# Designing an antibody Fv against a helical face of a four helix bundle

The binder covers a helical surface on a four helix bundle protein from unclassified Candidatus Omnitrophota. Small, mostly nonpolar side chains lie toward one end, while lysines, a glutamate and leucines mingle toward the other.

Target sequence: MAEGETRHDKFKRLAAQRVTNALKKIELIGNLSSPGYESTPEEVDKIFLALQQTLDNTKARFSKSRKEETGKFEL

Starting Fv: VH: QVQLQQSGAELVRPGASVTLSCKASGYDFTIREMHWVKQTPVHGLEWIGTIYIMFDVTAYNQKFKGKAILTAGKSSSTAYMELRSLTSEDSAVYYCTGMPLLRTYWGQGTLVTVSA VL: DVVMTQTPLSLPVSLGDQASISCRSSQSLLDEDGDGDLHWYLQKPGQSPNLLIYKASIRQSGVPDRFSGSGSGTDFTLKISRVEAEDLGVYFCSQDLQEPHTFGGGTKLEIK

Modelled complex:
Amino acid sequence: MAEGETRHDKFKRLAAQRVTNALKKIELIGNLSSPGYESTPEEVDKIFLALQQTLDNTKARFSKSRKEETGKFEL
Amino acid sequence: QVQLQQSGAELVRPGASVTLSCKASGYDFTIREMHWVKQTPVHGLEWIGTIYIMFDVTAYNQKFKGKAILTAGKSSSTAYMELRSLTSEDSAVYYCTGMPLLRTYWGQGTLVTVSA
Amino acid sequence: DVVMTQTPLSLPVSLGDQASISCRSSQSLLDEDGDGDLHWYLQKPGQSPNLLIYKASIRQSGVPDRFSGSGSGTDFTLKISRVEAEDLGVYFCSQDLQEPHTFGGGTKLEIK
């Protein structure tokens, strides 16, 4: 069982990959501010609103999942 | 300003180990990954591995598994690479590198010379 | 491993010339977004490598527009429209789509 992953190890491995990729994609959105692209302030506001709403919803899934797991074992 | 400052040159004997350091400044060290690269005239540039500092996760080039160990001190903003069981083939310039905010930064390089 | 093959190994030029450097990969470098995960570096004498172009065609901030990258899939080109003295050194392509990340063997741009 060399290199067997615990549940925590699996979380860390996937989180490292997914968070790194997400950060890179967000940084790449910033390239759209260059002179080769035209945008309106309203479009930019919508983009960052959508990103923020997605972050909030995703973060809430972690709180909800923890409560459901805890409830099962607290009984 | 982003800066990667590497430790000084090392002259070491075969069979020994050495730990190289790479101190980062000018950005949040913990949210972005750090890579280590080896340069020799014979093999050119070779990726050694990557440390994902926030998660304390490493990925290694198979050629360097067991040879190199990547760690980081979050409070000191310093990445480390230990090179074990040194041979003359480990003589090289070693770089740390990262790409925070889509701008690549390389350390200045650390020369390791393994001499009998 | 993805093998990166650069040509030529040495490229002698006169100042003001156009220069062209080829990089070919043994496997496609298109990521899931359709972007090429191919990057170009310049290593000047006595210095560490510096990024010029990432994602095949995007210039890093501060890189002069005489540098351009093109290509997709497995065949990539770096062009310098008018070589200046500061452009001399060794050019490397790299890929980080697959582990291990790999580099081309380098192309030395030098005065003939």
């Amino acid at each position: 069982m060399a290199e067997g992953e615990t549940r925590h190890d699996k979380f860390k491995r996937l989180a490292a990959q997914r968070v790194t990729n997400a950060l890179k994609k967000i940084e790449l959105i910033g390239n759209l501010s260059s002179p080769g692209y035209e945008s309106t302030p309203e479009e930019v506001d919508k983009i960052f609103l959508a990103l923020q709403q997605t972050l909030d919803n995703t973060k809430a899934r972690f709180s909800k999942s923890r409560k459901e797991e805890t409830g099962k074992f607290e009984l | 300003q982003v800066q990667l400052q590497q430790s000084g040159a090392e002259l070491v004997r075969p069979g020994a180990s050495v730990t190289l350091s790479c101190k980062a400044s000018g950005y949040d060290f913990t949210i972005r990954e750090m890579h280590w690269v080896k340069q020799t005239p014979v093999h050119g540039l070779e990726w050694i591995g990557t440390i994902y500092i926030m998660f304390d996760v490493t990925a290694y080039n198979q050629k360097f598994k067991g040879k190199a160990i990547l760690t980081a001190g979050k409070s000191s903003s310093t990445a480390y690479m230990e090179l074990r069981s040194l041979t003359s083939e480990d003589s090289a310039v070693y770089y740390c590198t990262g790409m925070p905010l889509l701008r690549t930064y390389w350390g200045q390089g650390t020369l390791v010379t393994v001499s009998a | 491993d993805v093998v990166m093959t650069q040509t030529p190994l040495s490229l002698p030029v006169s100042l003001g010339d156009q220069a062209s450097i080829s990089c070919r990969s043994s496997q496609s470098l298109l990521d899931e977004d359709g972007d090429g995960d191919l990057h170009w570096y310049l290593q000047k004498p006595g210095q560490s490598p510096n990024l010029l172009i990432y994602k095949a065609s995007i210039r890093q901030s501060g890189v002069p527009d005489r540098f351009s990258g093109s290509g997709s899939g497995t065949d990539f080109t770096l062009k310098i429209s008018r070589v200046e003295a500061e452009d001399l050194g060794v050019y490397f392509c790299s890929q980080d789509l697959q582990e291990p990340h790999t580099f081309g063997g380098g192309t030395k741009l030098e005065i003939k």

The structures and every change in binding come from computation, not from measurement. H: and L: mark the binder's heavy and light chains, and unprefixed residues belong to the target. Numbering is sequential along each chain. Each trial is compared with the template, the best design up to that point.

## Trial 1

As long as H:I31L, H:E33N, H:P100L and H:L101Q are included, the binder is predicted to outbind the starting template. H:N33 trades a salt bridge with K24 for a hydrogen bond to T20, while H:Q101 keeps the backbone hydrogen bond to E27 and adds packing against it. H:Y52 loses T20, but H:R32 no longer crowds the like-charged K24, which plausibly eases repulsion. All four substitutions carry forward and share the credit.

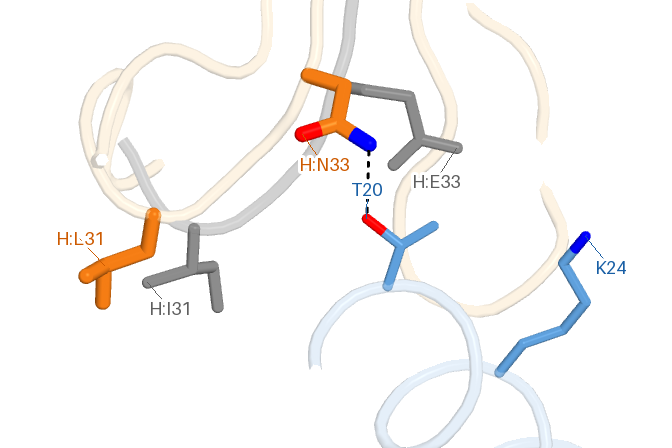
H:E33N and H:I31L near T20 and K24, with old side chains gray, new ones orange and target residues blue. Throughout, dashed lines are the polar contacts of just the one model drawn; the text counts only contacts that most of the models share.

## Trial 2

The H:L102V, L:Y54G variant shows poorer predicted binding. The shorter valine still meets E27 but misses L28, and glycine cannot replace the tyrosine's hydrogen bond to N31. Either loss could matter, and the template stays.

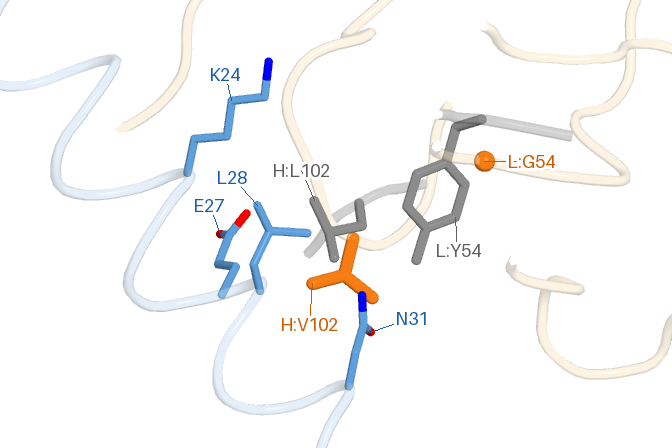
H:L102V and L:Y54G with K24, E27, L28 and N31.

## Trial 3

Incorporating H:V57S and H:Q101G is expected to reduce affinity sharply. In the template, H:V57 rests against K12 and A16, and H:Q101 against E27. The variant has no reliable modelled placement, so lost packing and a floppier CDR-H3 are only possible explanations.

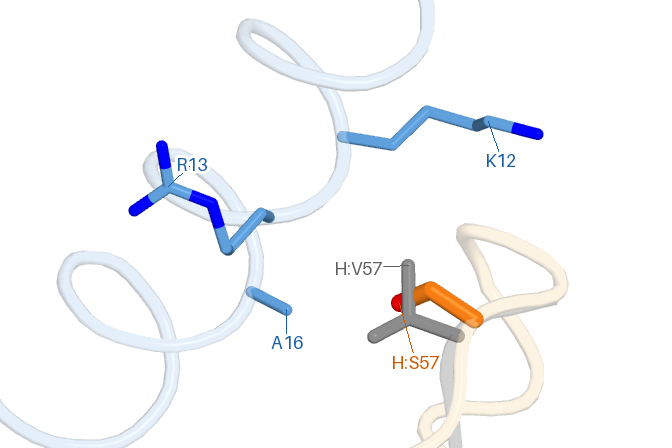
H:V57S with K12, R13 and A16.

## Trial 4

With H:L102P, L:I58R and L:D96L included, the binder is predicted to underperform the template badly. The two light chain positions only graze N31 and K24 beforehand, whereas H:L102 covers E27 and L28. Proline may distort that loop, but the new complex is too uncertain to tell.

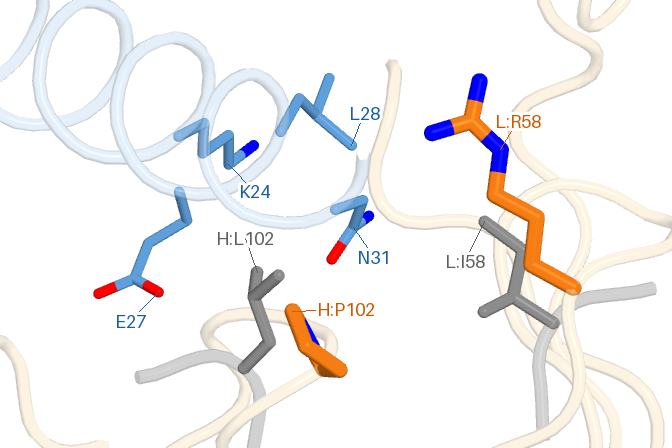
H:L102P and L:I58R with K24, E27, L28 and N31.

## Trial 5

The H:R32I, H:N33I, H:Y52H, H:L102I variant shows far poorer computed binding. It gains packing on T20 and K24, and H:H52 takes over hydrogen bonding to T20. However, E27 loses both its salt bridge with H:R32 and its backbone hydrogen bond from H:Q101. Extra packing apparently cannot repay stripping a carboxylate of its partners.

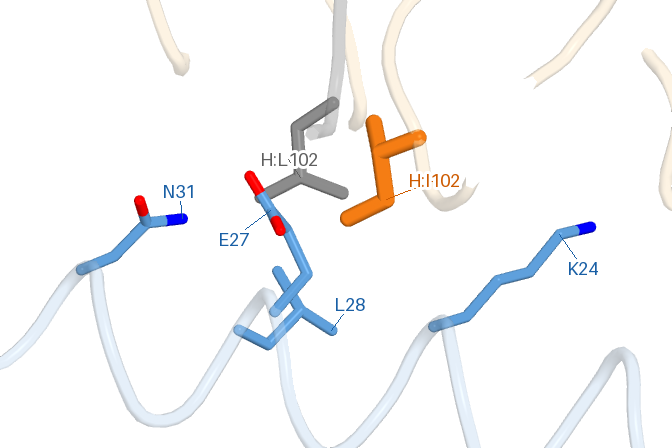
H:L102I with K24, E27, L28 and N31.

## Trial 6

Incorporating H:L31P and H:Y52L greatly reduces predicted affinity. Both positions keep their contacts, brushing L23 and resting on A16 respectively, but H:F55 shifts from V19 to K12. Proline may reshape CDR-H1, and the phenylalanine may miss its hydrophobic partner.

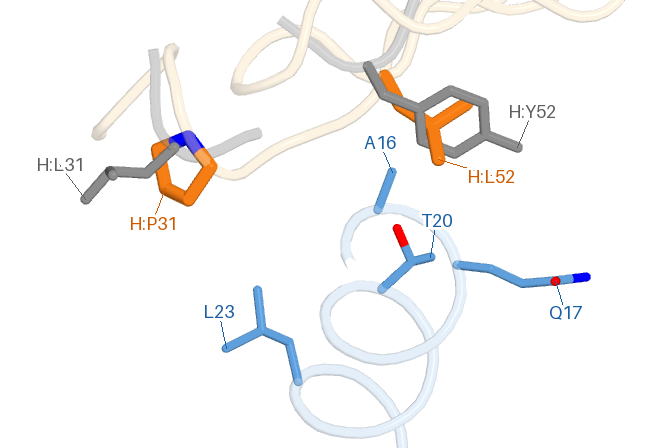
H:Y52L and H:L31P with A16, Q17, T20 and L23.

## Trial 7

As long as H:L31F and H:Y52V are included, the binder is expected to outbind the template. H:F31 still only skims L23, and H:V52 still sits on A16. Elsewhere, L:K55 gains packing on L28 while L:Y54 loses its hydrogen bond to N31. A compact valine may let the Fv settle differently, though neither substitution is tested alone. Both enter the template.

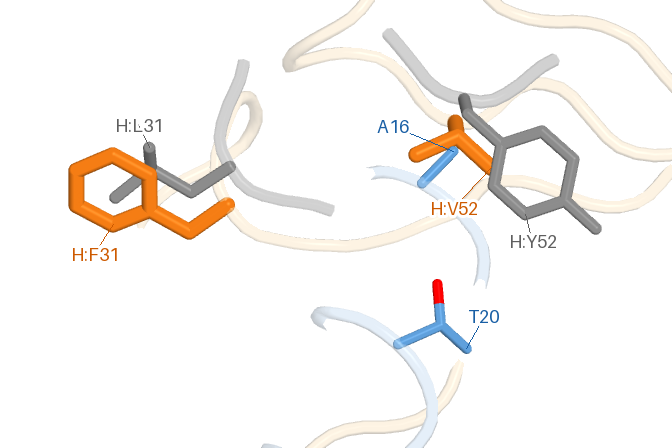
H:Y52V and H:L31F with A16 and T20.

## Trial 8

The H:L100R, H:L102A, L:Y54E variant shows much poorer modelled binding. H:A102 makes a backbone hydrogen bond to E27 but gives up leucine's packing, and L:E54 hardly reaches L28, where the tyrosine rests. E27 also loses H:R32 and H:Q101, so the damage seems to spread across this whole patch.

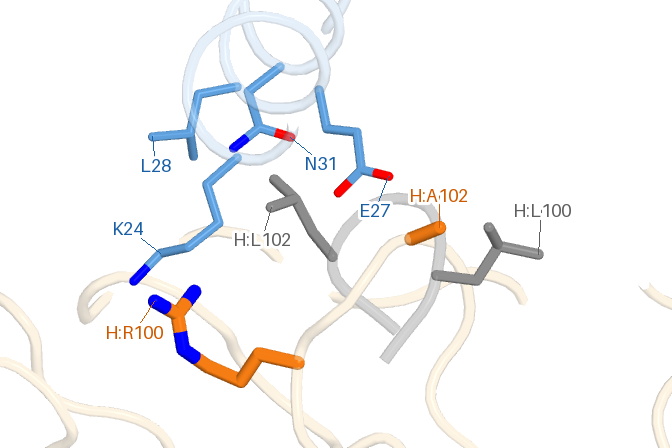
H:L102A and H:L100R with K24, E27, L28 and N31.

## Trial 9

Incorporating H:V52W, H:L100V and H:R103P is predicted to cut affinity severely, and no dependable complex emerges. Of the replaced residues, only H:V52 presses on the target, at A16. Tryptophan could be too bulky there, or proline could bend CDR-H3.

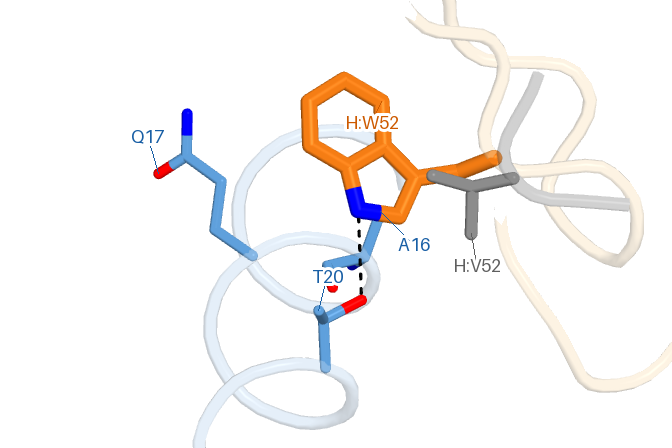
H:V52W with A16, Q17 and T20.

## Trial 10

With H:V52E and L:E32D included, the binder is expected to fall far below the template. Glutamate stays against A16, whose methyl group cannot offset the likely cost of burying a charge. H:F55 slips from V19 to K12, L:K55 leaves L28, and the shorter L:D32 loses a faint contact with K25. L:Y54 regains its bond to N31, apparently to little avail.

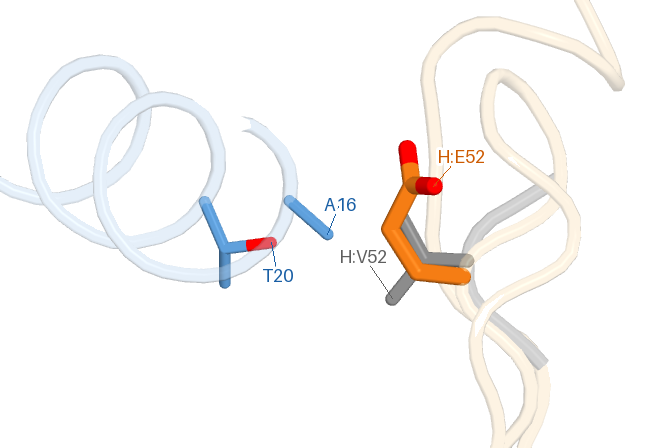
H:V52E with A16 and T20.

## Trial 11

The H:F31L, H:V52Y, H:L100P variant shows far poorer predicted binding. The contacts explain little: H:P100 loses only a slight touch on E27, while L:D31 and L:D35 gain salt bridges with K25. This is the trial 1 design with proline restored, which hints that CDR-H3 backbone shape matters.

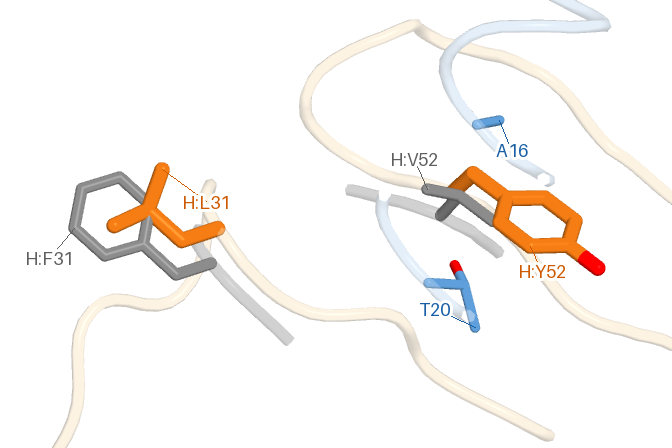
H:V52Y and H:F31L with A16 and T20.

## Trial 12

Incorporating H:V52P, H:L100W and L:E32L lowers computed affinity steeply. In the template, these positions rest on A16, graze E27 and graze K25, respectively. The variant cannot be placed with confidence, leaving a strained CDR-H2, excess bulk and lost negative charge all as suspects.

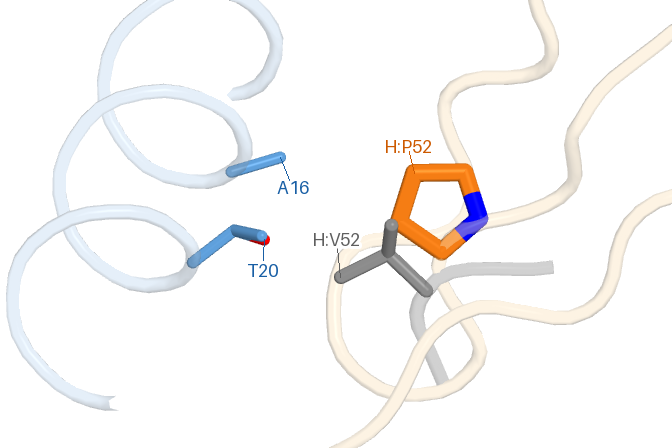
H:V52P with A16 and T20.

## Trial 13

As long as H:R32H, H:V52P and H:Q101R are included, the binder is predicted to trail the template by a wide margin. Its position on the target is unresolved, but the substitutions replace two partners of E27 and one of A16. Histidine, shorter and mostly neutral, is unlikely to reproduce arginine's salt bridge.

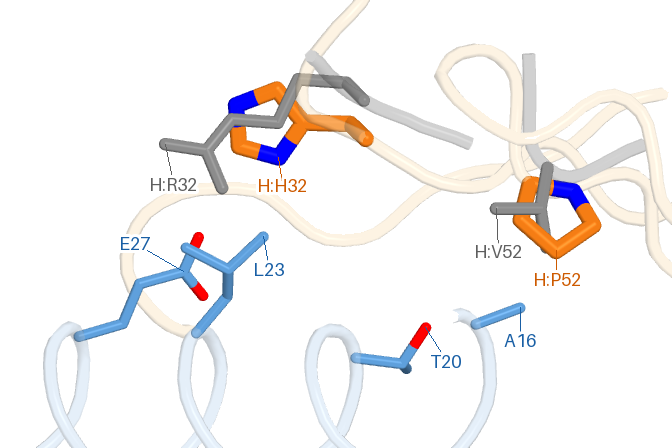
H:V52P and H:R32H with A16, T20, L23 and E27.

## Trial 14

The H:N33E, H:Q101F variant shows poorer modelled binding. H:F101 preserves the backbone hydrogen bond and packing at E27, although neighboring H:L102 shifts from E27 to N31. H:E33 exchanges the hydrogen bond to T20 for a salt bridge with K24. Together with trial 1, this suggests that a salt bridge need not beat a well placed neutral group.

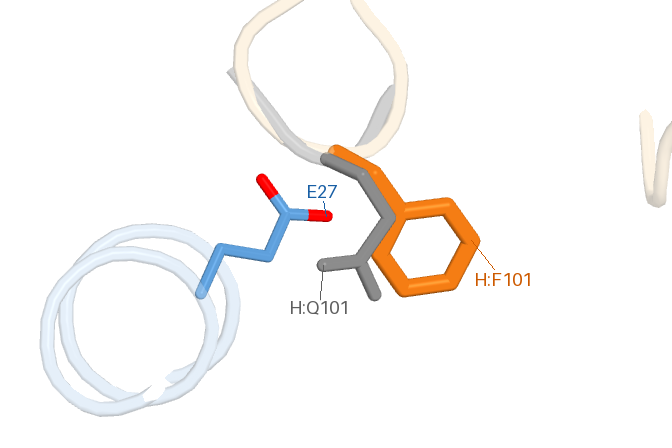
H:Q101F with E27.

## Trial 15

Incorporating H:R32Q, H:L100I and L:I58L is expected to weaken affinity greatly, and the resulting structure is too doubtful to read. The latter two substitutions are conservative and affect marginal contacts, so removing the charge that pairs with E27 is the likeliest cause.

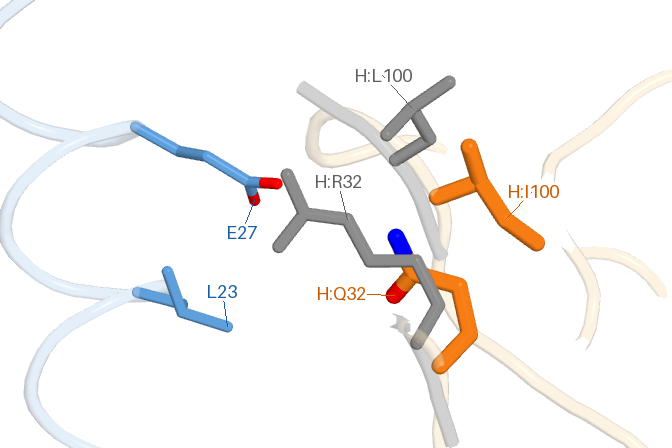
H:R32Q and H:L100I with L23 and E27.

## Trial 16

With H:F31R, H:V52T, H:F55W and L:D33V included, the binder is predicted to underperform the template heavily. No trustworthy arrangement results. Tryptophan may not fit where H:F55 lies across A15, A16 and V19, and valine cannot keep the salt bridge from L:D33 to K25.

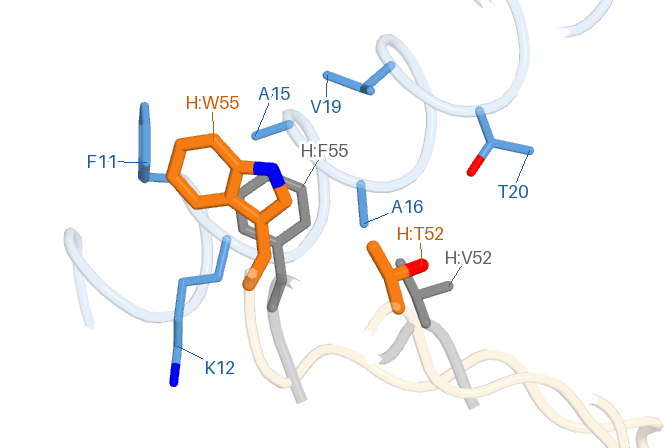
H:F55W and H:V52T with F11, K12, A15, A16, V19 and T20.

## Trial 17

The H:T30N, H:F31L, H:T104S variant shows better predicted binding and becomes the template. H:N30 and H:S104, like the threonines they replace, make no lasting target contact, and H:L31 still just brushes L23. The benefit may be indirect: H:F55 adds K12 without leaving V19, and L:I58 settles against N31.

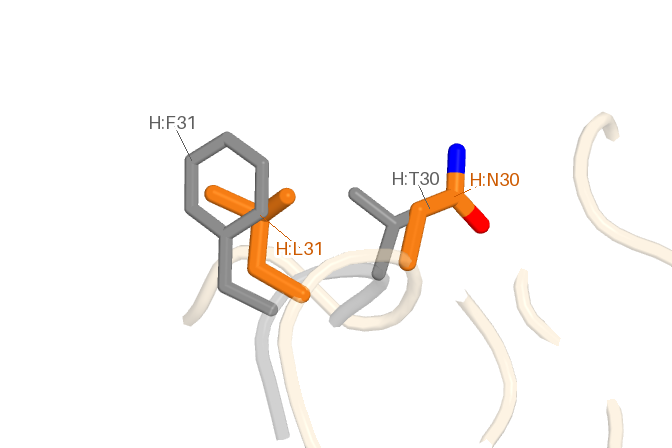
H:F31L and H:T30N, with no target residue close enough to draw.

## Trial 18

Incorporating H:L102F and L:D33G strongly reduces predicted affinity. Phenylalanine reaches N31 as well as E27 and L28, but K25 loses salt bridges with L:D33 and L:E32, gaining L:D31 instead. H:F55 also leaves K12. Weaker charge pairing or an oversized ring could be responsible, and the template stands.

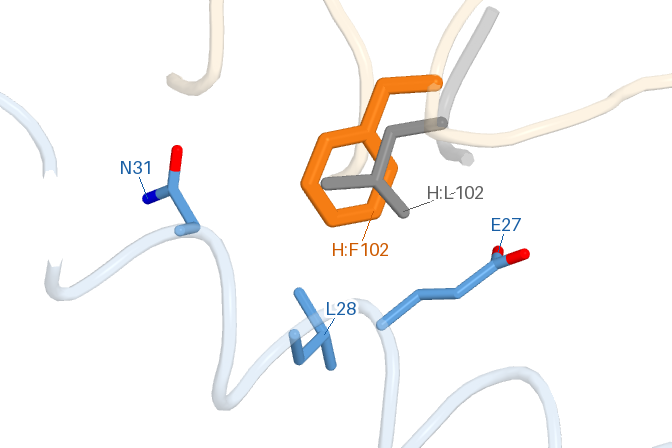
H:L102F with E27, L28 and N31.

## The resulting design

The best design comes from trial 17 and carries H:T30N, H:I31L, H:E33N, H:Y52V, H:P100L, H:L101Q and H:T104S. It is predicted to bind far better than the start, with moderate confidence in the modelled interface.

Final Fv: VH: QVQLQQSGAELVRPGASVTLSCKASGYDFNLRNMHWVKQTPVHGLEWIGTIVIMFDVTAYNQKFKGKAILTAGKSSSTAYMELRSLTSEDSAVYYCTGMLQLRSYWGQGTLVTVSA VL: DVVMTQTPLSLPVSLGDQASISCRSSQSLLDEDGDGDLHWYLQKPGQSPNLLIYKASIRQSGVPDRFSGSGSGTDFTLKISRVEAEDLGVYFCSQDLQEPHTFGGGTKLEIK

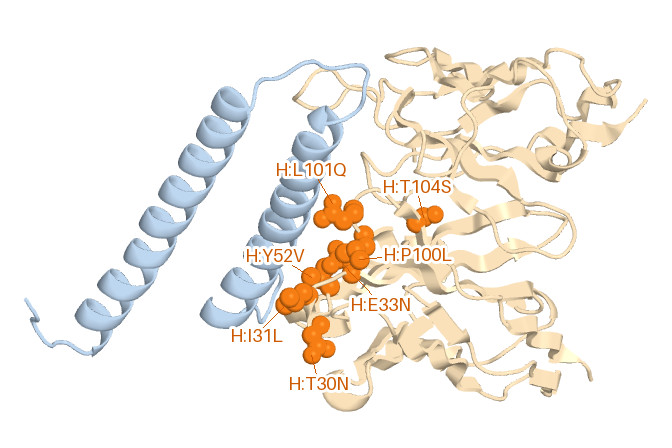
The final complex, with the target pale blue, the binder pale orange and side chains that differ from the start as orange spheres.

## What this target wants

The predictions favor surrounding E27 with a positive charge from H:R32, a backbone hydrogen bond and packing from H:Q101, and an aliphatic H:L102 that also reaches L28. Around A16 they favor compact nonpolar residues, H:V52 and H:V57, with the H:F55 ring extending to V19. Between these patches, neutral H:N33 hydrogen bonds to T20.

The favored light chain meets lysines with acids, pairing L:E32 and L:D33 with K25 and L:D96 with K24. L:Y54 and L:K55 cover L28, and L:I58 covers N31.

The predictions disfavor variants that strip E27 of polar partners, shrink H:L102, put a charge against A16, pull H:F55 off V19 or add prolines to the heavy chain loops. Because every trial combines substitutions, these preferences are inferences from recurring patterns.